# Editing a nanobody against a cupin domain protein

The target is a cupin type-2 domain-containing protein from Paenibacillaceae: MSGISAGTPFSLKNMIDIKPHRIASRPLSFEGLPGRDSAAPEWVLYAMAQDETISSETSPFAKLIHVLEGELHMLVDGSLSCLTEGTSLWVQADTWHEFAAPAGAKFLQIRL

The starting nanobody, numbered sequentially along its chain: EVQLVESGGGLVKPGGSLRLSCAASGFTFSDYQMAWFRQAPGKEREFVSKILTAGLAYYADSVKGRFTISRDNAKNSLYLQMNSLRAEDTAVYYCARIYRTPEEGTVIWGQGTLVTVSS

In silico complex, binder last:
Amino acid sequence: MSGISAGTPFSLKNMIDIKPHRIASRPLSFEGLPGRDSAAPEWVLYAMAQDETISSETSPFAKLIHVLEGELHMLVDGSLSCLTEGTSLWVQADTWHEFAAPAGAKFLQIRL
Amino acid sequence: EVQLVESGGGLVKPGGSLRLSCAASGFTFSDYQMAWFRQAPGKEREFVSKILTAGLAYYADSVKGRFTISRDNAKNSLYLQMNSLRAEDTAVYYCARIYRTPEEGTVIWGQGTLVTVSS
Repeated sequence: MSGISAGTPFSLKNMIDIKPHRIASRPLSFEGLPGRDSAAPEWVLYAMAQDETISSETSPFAKLIHVLEGELHMLVDGSLSCLTEGTSLWVQADTWHEFAAPAGAKFLQIRL
Repeated sequence: EVQLVESGGGLVKPGGSLRLSCAASGFTFSDYQMAWFRQAPGKEREFVSKILTAGLAYYADSVKGRFTISRDNAKNSLYLQMNSLRAEDTAVYYCARIYRTPEEGTVIWGQGTLVTVSS
């Protein structure tokens, strides 16, 4: 599958679907542009079904979380933030964070 | 070895209350999301409630307002307070340790405790 074409409009939230009882991810690639590191994609779309959660984790890189659809609850070092469509939050490297999507959500993760 | 041991099940009349407990061992309890599931005879196991590492809780619609999940990380214990019990709450209740990422989902199940709601 080729990457996203230059010069052609696209919809990030239409590139991934919320499916019942599922957490989905889709690493993005851009046609003709190699990624920085195939093991740690720079841009990843996520879709979380209603009532799904992602277990607490750390990452060796900082990352930006941007909500495309629905509502995302994030716990960052135990502090709750509720992100709605169009809202962003970034997490420093090596910082514990946890996700919940009580009504389902789509979001973009960008490695910083 | 990871172990989850449920207790507190029993026979109760409709409208009554029960409190379930789950004693956890063999892992760092405070690092994991924990949950209760239930399985009625002839039905698939269904989600009841989940509690995140920092204590934020979520509930299935069928139990909201009647059931309360809680955890005591110092005692490595998970609880489910069940109020206003109904016949349809009859099931084996399972304590669960949840590890869930986009790449994988792993559940460790306890042995279950039977709750019977009957006149």

Every structure and every effect on binding here comes from a model's assessment of the predicted interface, not from measurement.

1. What does Tyr58Phe/Gly105Asn do to the starting design? The binder's Tyr58, in CDR2, hydrogen-bonds to target His73 and rests on target Ala100 and Pro102, while Gly105, in CDR3, has no steady contact. The pair is expected to help and becomes the parent for further edits. Phe58 gives up the hydrogen bond but adds packing against target Asp51 and Thr53, and binder Glu103 gains a hydrogen bond to target Ser25. The ring may sit better without its hydroxyl, though Asn105, still without a steady contact, could contribute indirectly.

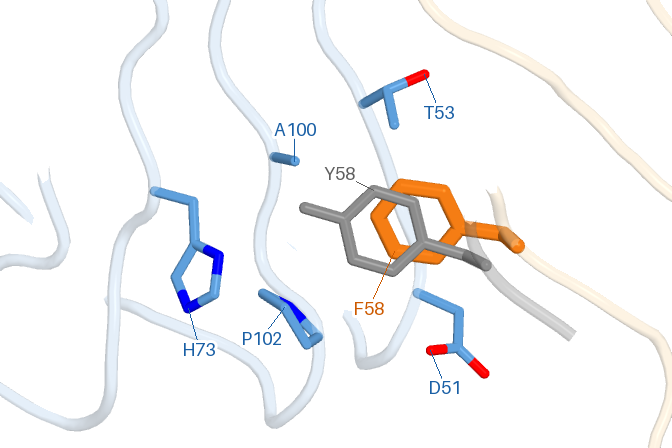
Tyr58Phe, with the old side chain in gray, the new one in orange, and target Asp51, Thr53, His73, Ala100 and Pro102 in blue. Dashes in these pictures mark polar contacts in a single prediction; the discussion ignores those that don't recur across predictions.

2. How does Gln33Met/Thr53Val/Pro102Ser fare? Gln33, in CDR1, hydrogen-bonds to target Thr53, Glu98 and the Ile54 backbone. The binder's own Thr53 bonds to target Glu98, and its Pro102 lies against target Ile23, Ala24, Ser25 and Tyr46. The calculation sees little difference, so the parent stays. Met33 packs against target Thr53, Val53 keeps a backbone bond to target Glu98, and Ser102 bonds to target Ser25. New hydrogen bonds may offset those lost.

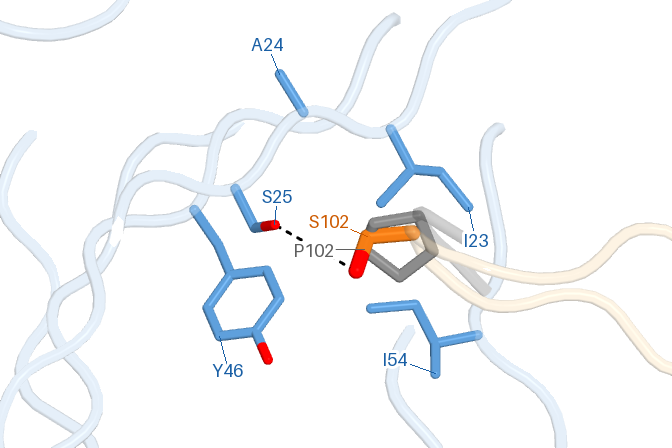
Binder Pro102Ser beside target Ile23, Ala24, Ser25 and Tyr46.

3. What happens with Lys50Asn/Leu52Asn in CDR2? Lys50 hydrogen-bonds to target Thr53, and Leu52 touches the target's strand residues Thr53, Leu75 and Glu98. This step is strongly disfavored by the calculation. The model can no longer place the binder reliably, so no contacts explain why, although losing a positive charge or a nonpolar surface could matter.

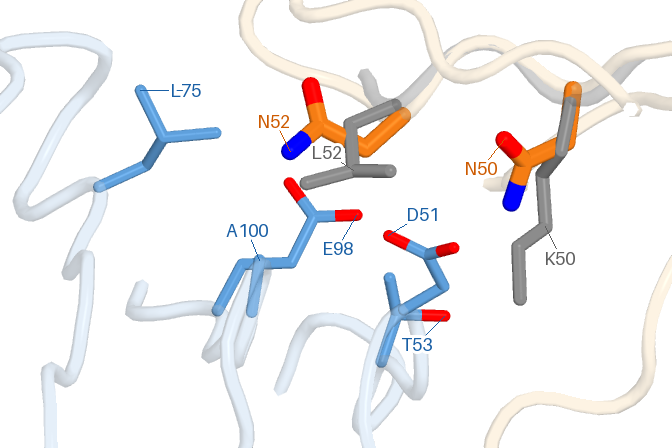
Lys50Asn/Leu52Asn laid onto the parent's pose, near target Asp51, Thr53, Leu75 and Glu98.

4. What comes of Ala54Gln/Phe58Arg/Tyr99Asn? Ala54 touches target Leu75 and Gly78, Phe58 covers target Asp51, Thr53, Ala100 and Pro102, and Tyr99 in CDR3 leans on target Ser55. Together the edits are expected to hurt badly. Gln54 bonds to the target's Gly78 backbone and Asn99 to its Ser55, but Arg58 only grazes target Asp51 and Pro102. The new hydrogen bonds probably cannot repay the lost aromatic packing.

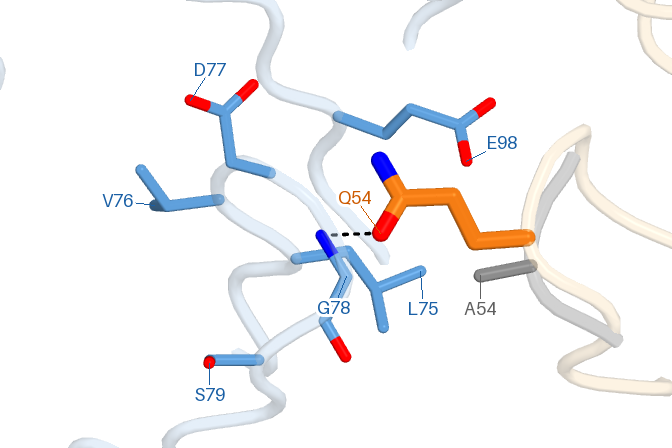
Ala54Gln beside target Leu75, Gly78 and Glu98.

5. Where does Leu52Asn/Thr53Val lead? Leu52 lies against target Thr53, Leu75 and Glu98, and binder Thr53 bonds to that glutamate through both side chain and backbone. The calculation favors this pair, which is carried forward. Asn52 hydrogen-bonds to target Thr53, while Val53 takes over the contact with target Leu75 and keeps the backbone bond. Gln33 loses its hydrogen bonds, but Lys50 now reaches the target's Asp51 backbone and forms a salt bridge with its Glu52. Swapping the polar and nonpolar positions seems to give each a suitable partner. It also makes Lys50Asn the likelier culprit in step 3.

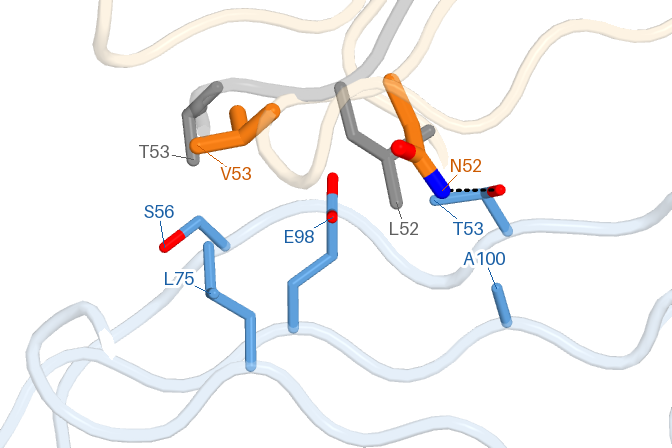
Binder Leu52Asn/Thr53Val against target Thr53, Leu75 and Glu98.

6. What is the effect of Ile98Val/Pro102Ser in CDR3? Ile98 only brushes target Ser55, while binder Pro102 sits against target Ile23, Ala24, Ser25, Tyr46 and Ile54. Predicted binding is essentially unchanged, and neither edit is kept. Val98 remains at the fringe. Ser102 retains contact with target Ile23 and hydrogen-bonds to target Ser25, which may make up for its smaller footprint.

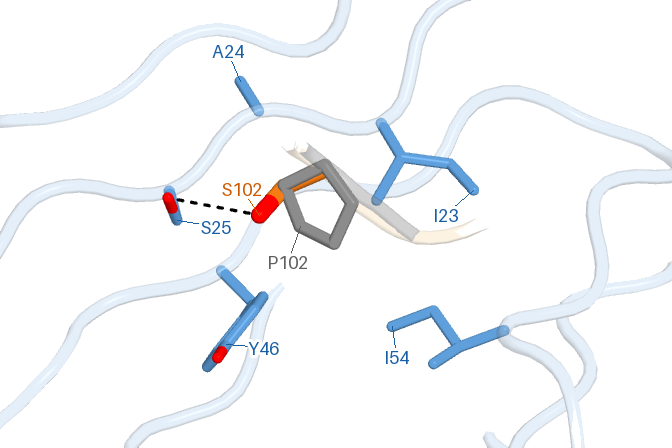
Binder Pro102Ser with target Ile23, Ser25, Tyr46 and Ile54.

7. How does the interface respond to Lys50Gly/Glu103Asn? Lys50 holds the target's Asp51 backbone and Glu52 side chain, whereas Glu103 now hardly reaches target Ser25. The pair is expected to hurt severely, and no dependable pose emerges. Losing the lysine is the more plausible cause, since glycine offers that acidic patch neither reach nor charge, but the edits are not tested separately.

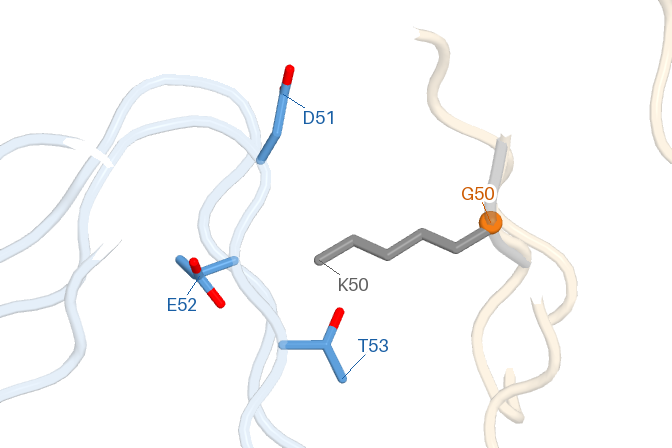
Lys50Gly superimposed on the parent's pose, by target Asp51, Glu52 and Thr53.

8. What about adding hydroxyls with Val53Ser/Phe58Tyr? Val53 rests on target Leu75 and Glu98, and Phe58 on target Asp51 and Pro102. The calculation heavily disfavors the change. Ser53 bonds to target Glu98 but leaves Leu75, and Tyr58 makes only glancing contact. Asn52 switches from target Thr53 to Glu98, and Lys50 loses its salt bridge. The nonpolar side chains may have been keeping CDR2 aligned for those polar contacts.

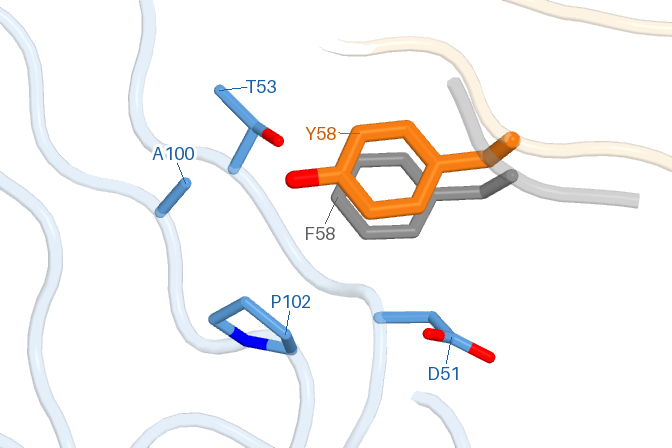
Phe58Tyr near target Asp51, Thr53, Ala100 and Pro102.

9. What follows from reversing charges with Lys50Asp/Arg100Glu? Both old residues form salt bridges with target Glu52. Arg100, in CDR3, also lies against target Ile23, bonds to the target's His21 backbone, and uses its own backbone to hold target Ser55. The reversal is expected to hurt greatly. The binder's placement becomes uncertain, plausibly because the new carboxylates repel target Glu52.

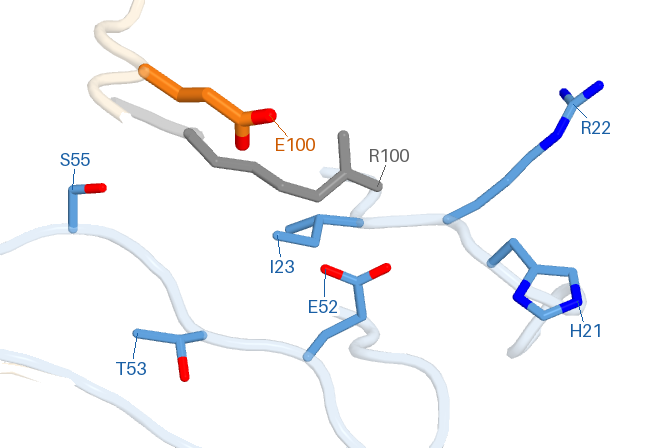
Arg100Glu laid onto the parent's pose, among target His21, Ile23, Glu52 and Ser55.

10. How do the rings of Gln33His/Val53His/Pro102Phe play out? Gln33 touches target Thr53, Val53 meets target Leu75 and Glu98, and binder Pro102 covers the patch around target Ile23 and Tyr46. This set is sharply disfavored by the calculation, which finds no convincing arrangement for the complex. The rings may be too bulky so close to the target's strands, though no single edit can be blamed.

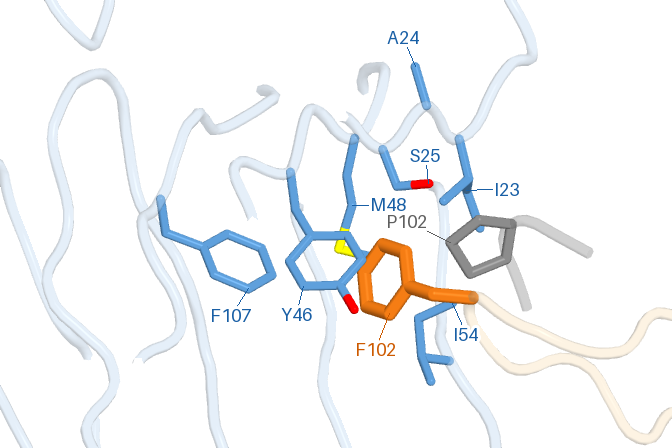
Binder Pro102Phe with target Ile23, Tyr46, Met48, Ile54 and Phe107.

11. What does Asn52His/Tyr99Thr bring? Asn52 hydrogen-bonds to target Thr53 and touches target Glu98, and Tyr99 rests on Ser55 in a target loop. These edits are expected to hurt considerably. Without a trustworthy pose the reason is a guess: histidine may not reproduce asparagine's bonding geometry, and threonine offers less surface than tyrosine.

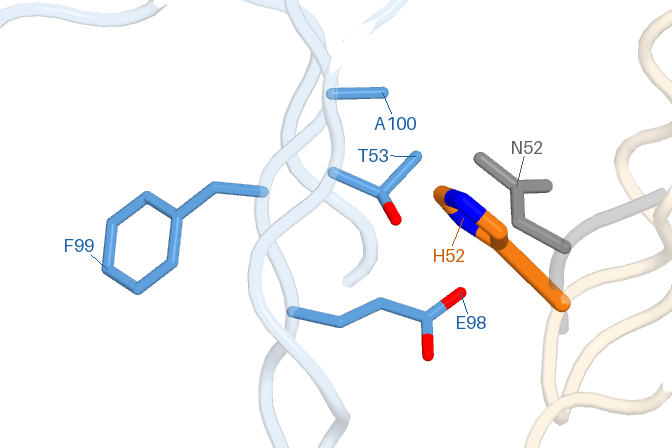
Asn52His beside target Thr53, Glu98, Phe99 and Ala100.

12. And what of Asn52Arg/Val53Tyr? Between them, these CDR2 neighbors cover target Thr53, Leu75 and Glu98. The calculation strongly disfavors the pair and cannot settle on a binding position. Arginine could in principle pair with target Glu98, but two large side chains probably crowd a place where the binder's backbone comes close to the target.

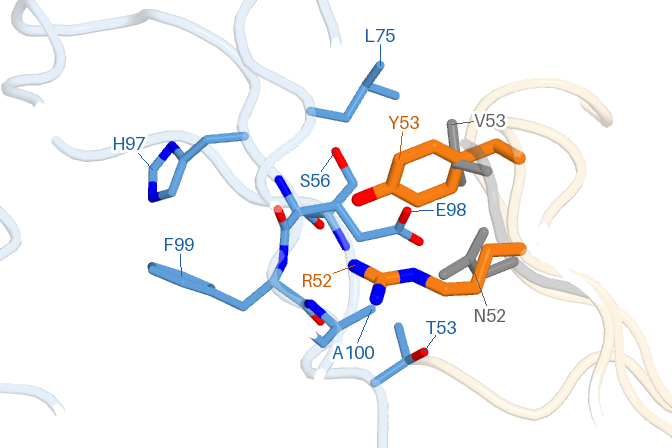
Asn52Arg/Val53Tyr overlaid on the parent's pose, with target Thr53, Leu75 and Glu98.

13. How does Gln33Met/Phe58Pro/Pro102Ser compare with the parent? Gln33 touches target Thr53, Phe58 lies on target Asp51 and Pro102, and binder Pro102 covers the patch around target Ile23. The combination is expected to help and becomes the new parent. Met33 stays on target Thr53, and Ser102 touches target Ile23 and Ala24 while bonding to Ser25. Pro58 keeps the contact with target Asp51, and binder Leu56 moves from target His73 to target Pro102. Met33 and Ser102 appeared earlier in neutral steps, so proline's stiffer backbone at 58 may matter, but no variant isolates it.

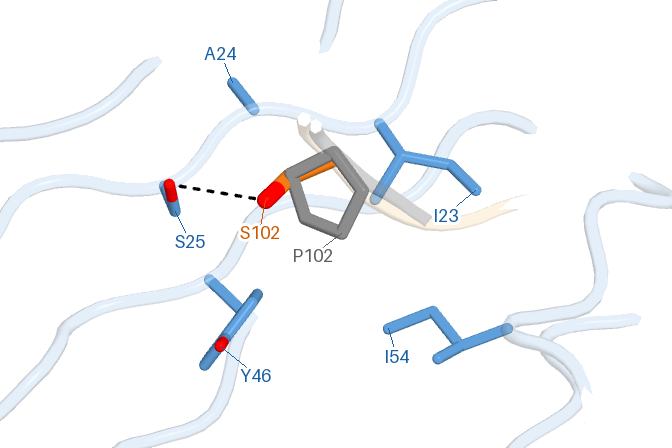
Binder Pro102Ser next to target Ile23, Ala24 and Ser25.

14. What results from Met33Arg/Asn52Leu? Both old residues contact target Thr53, Asn52 with a hydrogen bond. The step is heavily disfavored by the calculation, and the pose is too uncertain to read. Leucine cannot make that side-chain bond, yet earlier parents carried Leu52 and kept a defined pose. That casts suspicion on the long, charged Arg33, or on the combination.

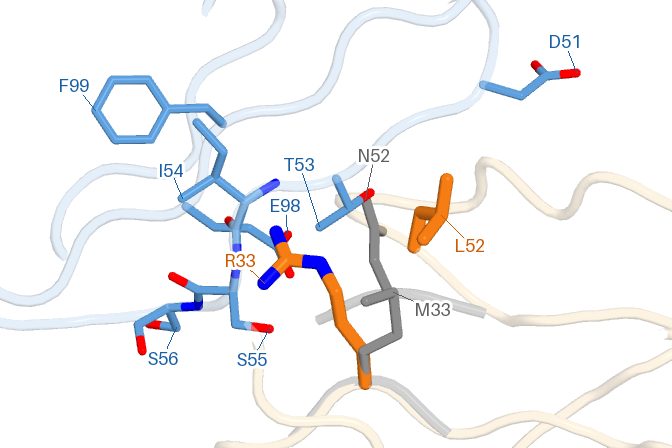
Met33Arg/Asn52Leu laid onto the parent's pose, near target Thr53, Ile54, Ser55 and Glu98.

15. Where does Asn52Asp/Arg100Tyr/Ser102Ala take the design? Asn52 bonds to target Thr53, Arg100 pairs with target Glu52, and Ser102 bonds to target Ser25. The edits are expected to hurt a great deal, leaving no reliable model of the complex. Tyrosine cannot form the salt bridge, alanine lacks the hydroxyl, and aspartate brings negative charge near target Glu98. Any of these could contribute.

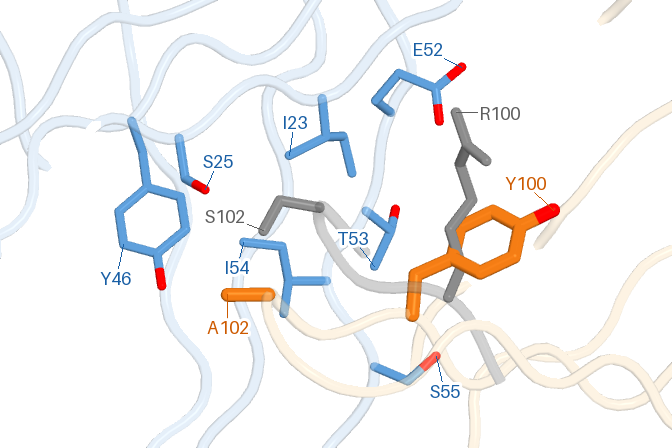
Arg100Tyr/Ser102Ala with target Ile23, Ser25, Glu52 and Ser55.

16. What does the model make of Asn52Ile/Tyr99Ala/Ser102Thr? Asn52 and Ser102 hydrogen-bond to target Thr53 and Ser25 respectively, and Tyr99 leans on target Ser55. The calculation disfavors this variant by a wide margin and gives it no clear pose. Threonine keeps a hydroxyl, so the lost amide at 52 and the lost ring at 99 seem the likelier causes.

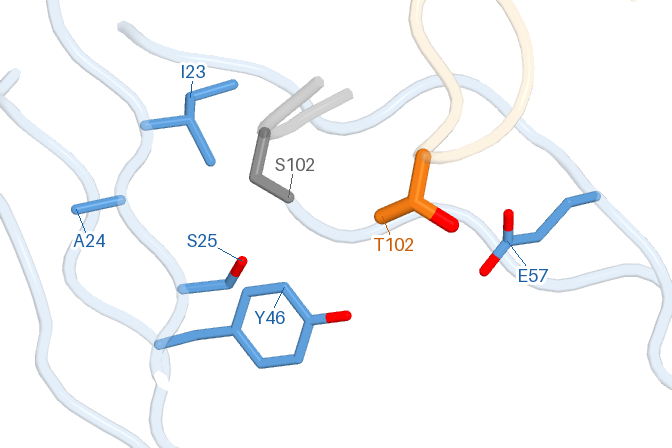
Ser102Thr superimposed on the parent's pose, by target Ile23, Ala24, Ser25 and Tyr46.

17. How does Tyr99Phe/Arg100Ser/Glu103Gln turn out? Tyr99 touches target Ser55, Arg100 spans target His21, Ile23, Glu52 and Ser55, and Glu103 skims target Ser25. This CDR3 change is expected to hurt substantially, and the binder cannot be placed with confidence. The flanking edits are conservative, which suggests, without proving it, that arginine's length and charge are what is missed.

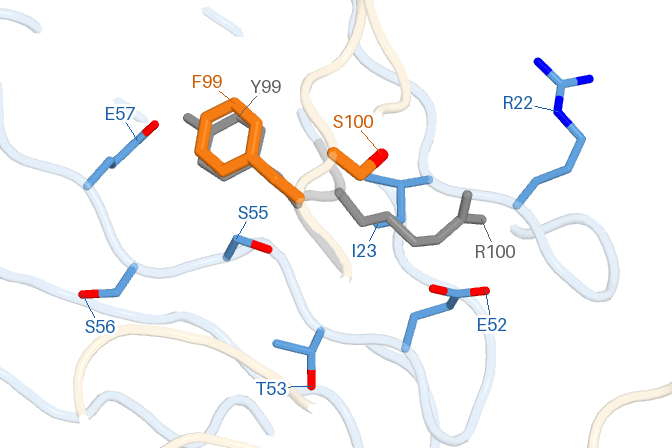
Tyr99Phe/Arg100Ser overlaid on the parent's pose, with target Ile23, Glu52 and Ser55.

18. What happens with Asn52Leu/Leu56Phe/Arg100His? Asn52 bonds to target Thr53, Leu56 touches target Pro102, and Arg100 links the target's Glu52 and His21 backbone. The set is strongly disfavored by the calculation. Phe56 spreads over target Asp51, Thr53, Ala100 and Pro102, but Leu52 packs without a hydrogen bond. His100 keeps the backbone bonds to target Ser55, yet loses target His21 and has only a hydrogen bond in place of the salt bridge. Extra packing apparently does not replace those polar contacts.

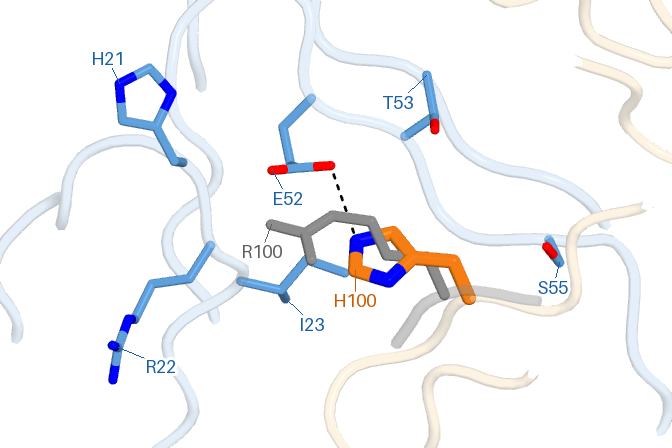
Arg100His among target His21, Ile23, Glu52 and Ser55.

The best design comes from step 13 and is strongly favored by the calculation over the start. It carries Gln33Met/Leu52Asn/Thr53Val/Tyr58Pro/Pro102Ser/Gly105Asn: EVQLVESGGGLVKPGGSLRLSCAASGFTFSDYMMAWFRQAPGKEREFVSKINVAGLAPYADSVKGRFTISRDNAKNSLYLQMNSLRAEDTAVYYCARIYRTSEENTVIWGQGTLVTVSS

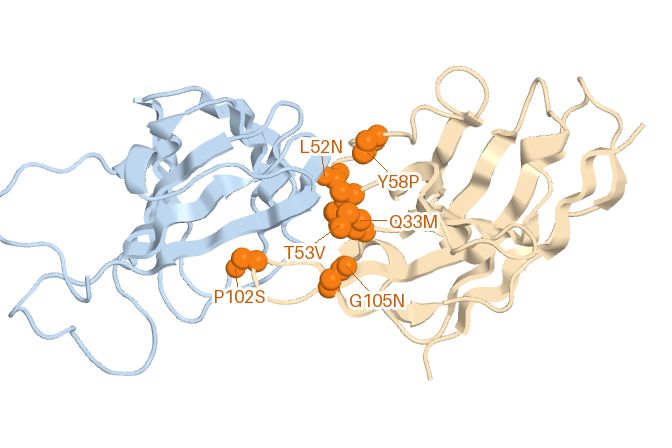
The final complex, with the target in pale blue, the binder in pale orange, and side chains that differ from the start as orange spheres.

For this target, the predictions favor long, positive side chains at binder positions 50 and 100. Lys50 and Arg100 both pair with target Glu52 and bond to the target's backbone, and every variant replacing either is strongly disfavored, though always alongside other edits. In CDR2, the predictions prefer a compact, neutral amide at 52 for target Thr53, next to small nonpolar residues at 53 and 54 that touch target Leu75 and offer their backbones to target Glu98.

Other binder positions allow some choice: glutamine or methionine at 33, nonpolar proline or phenylalanine at 58, and a small proline or serine at 102, facing target Ile23 and Ser25. Tyr99, against target Ser55, is present in every favored design. The calculations argue against acidic residues facing target Glu52, bulky rings or arginine at 33, 52 and 53, a large ring at 102, and trading the central polar contacts for more packing.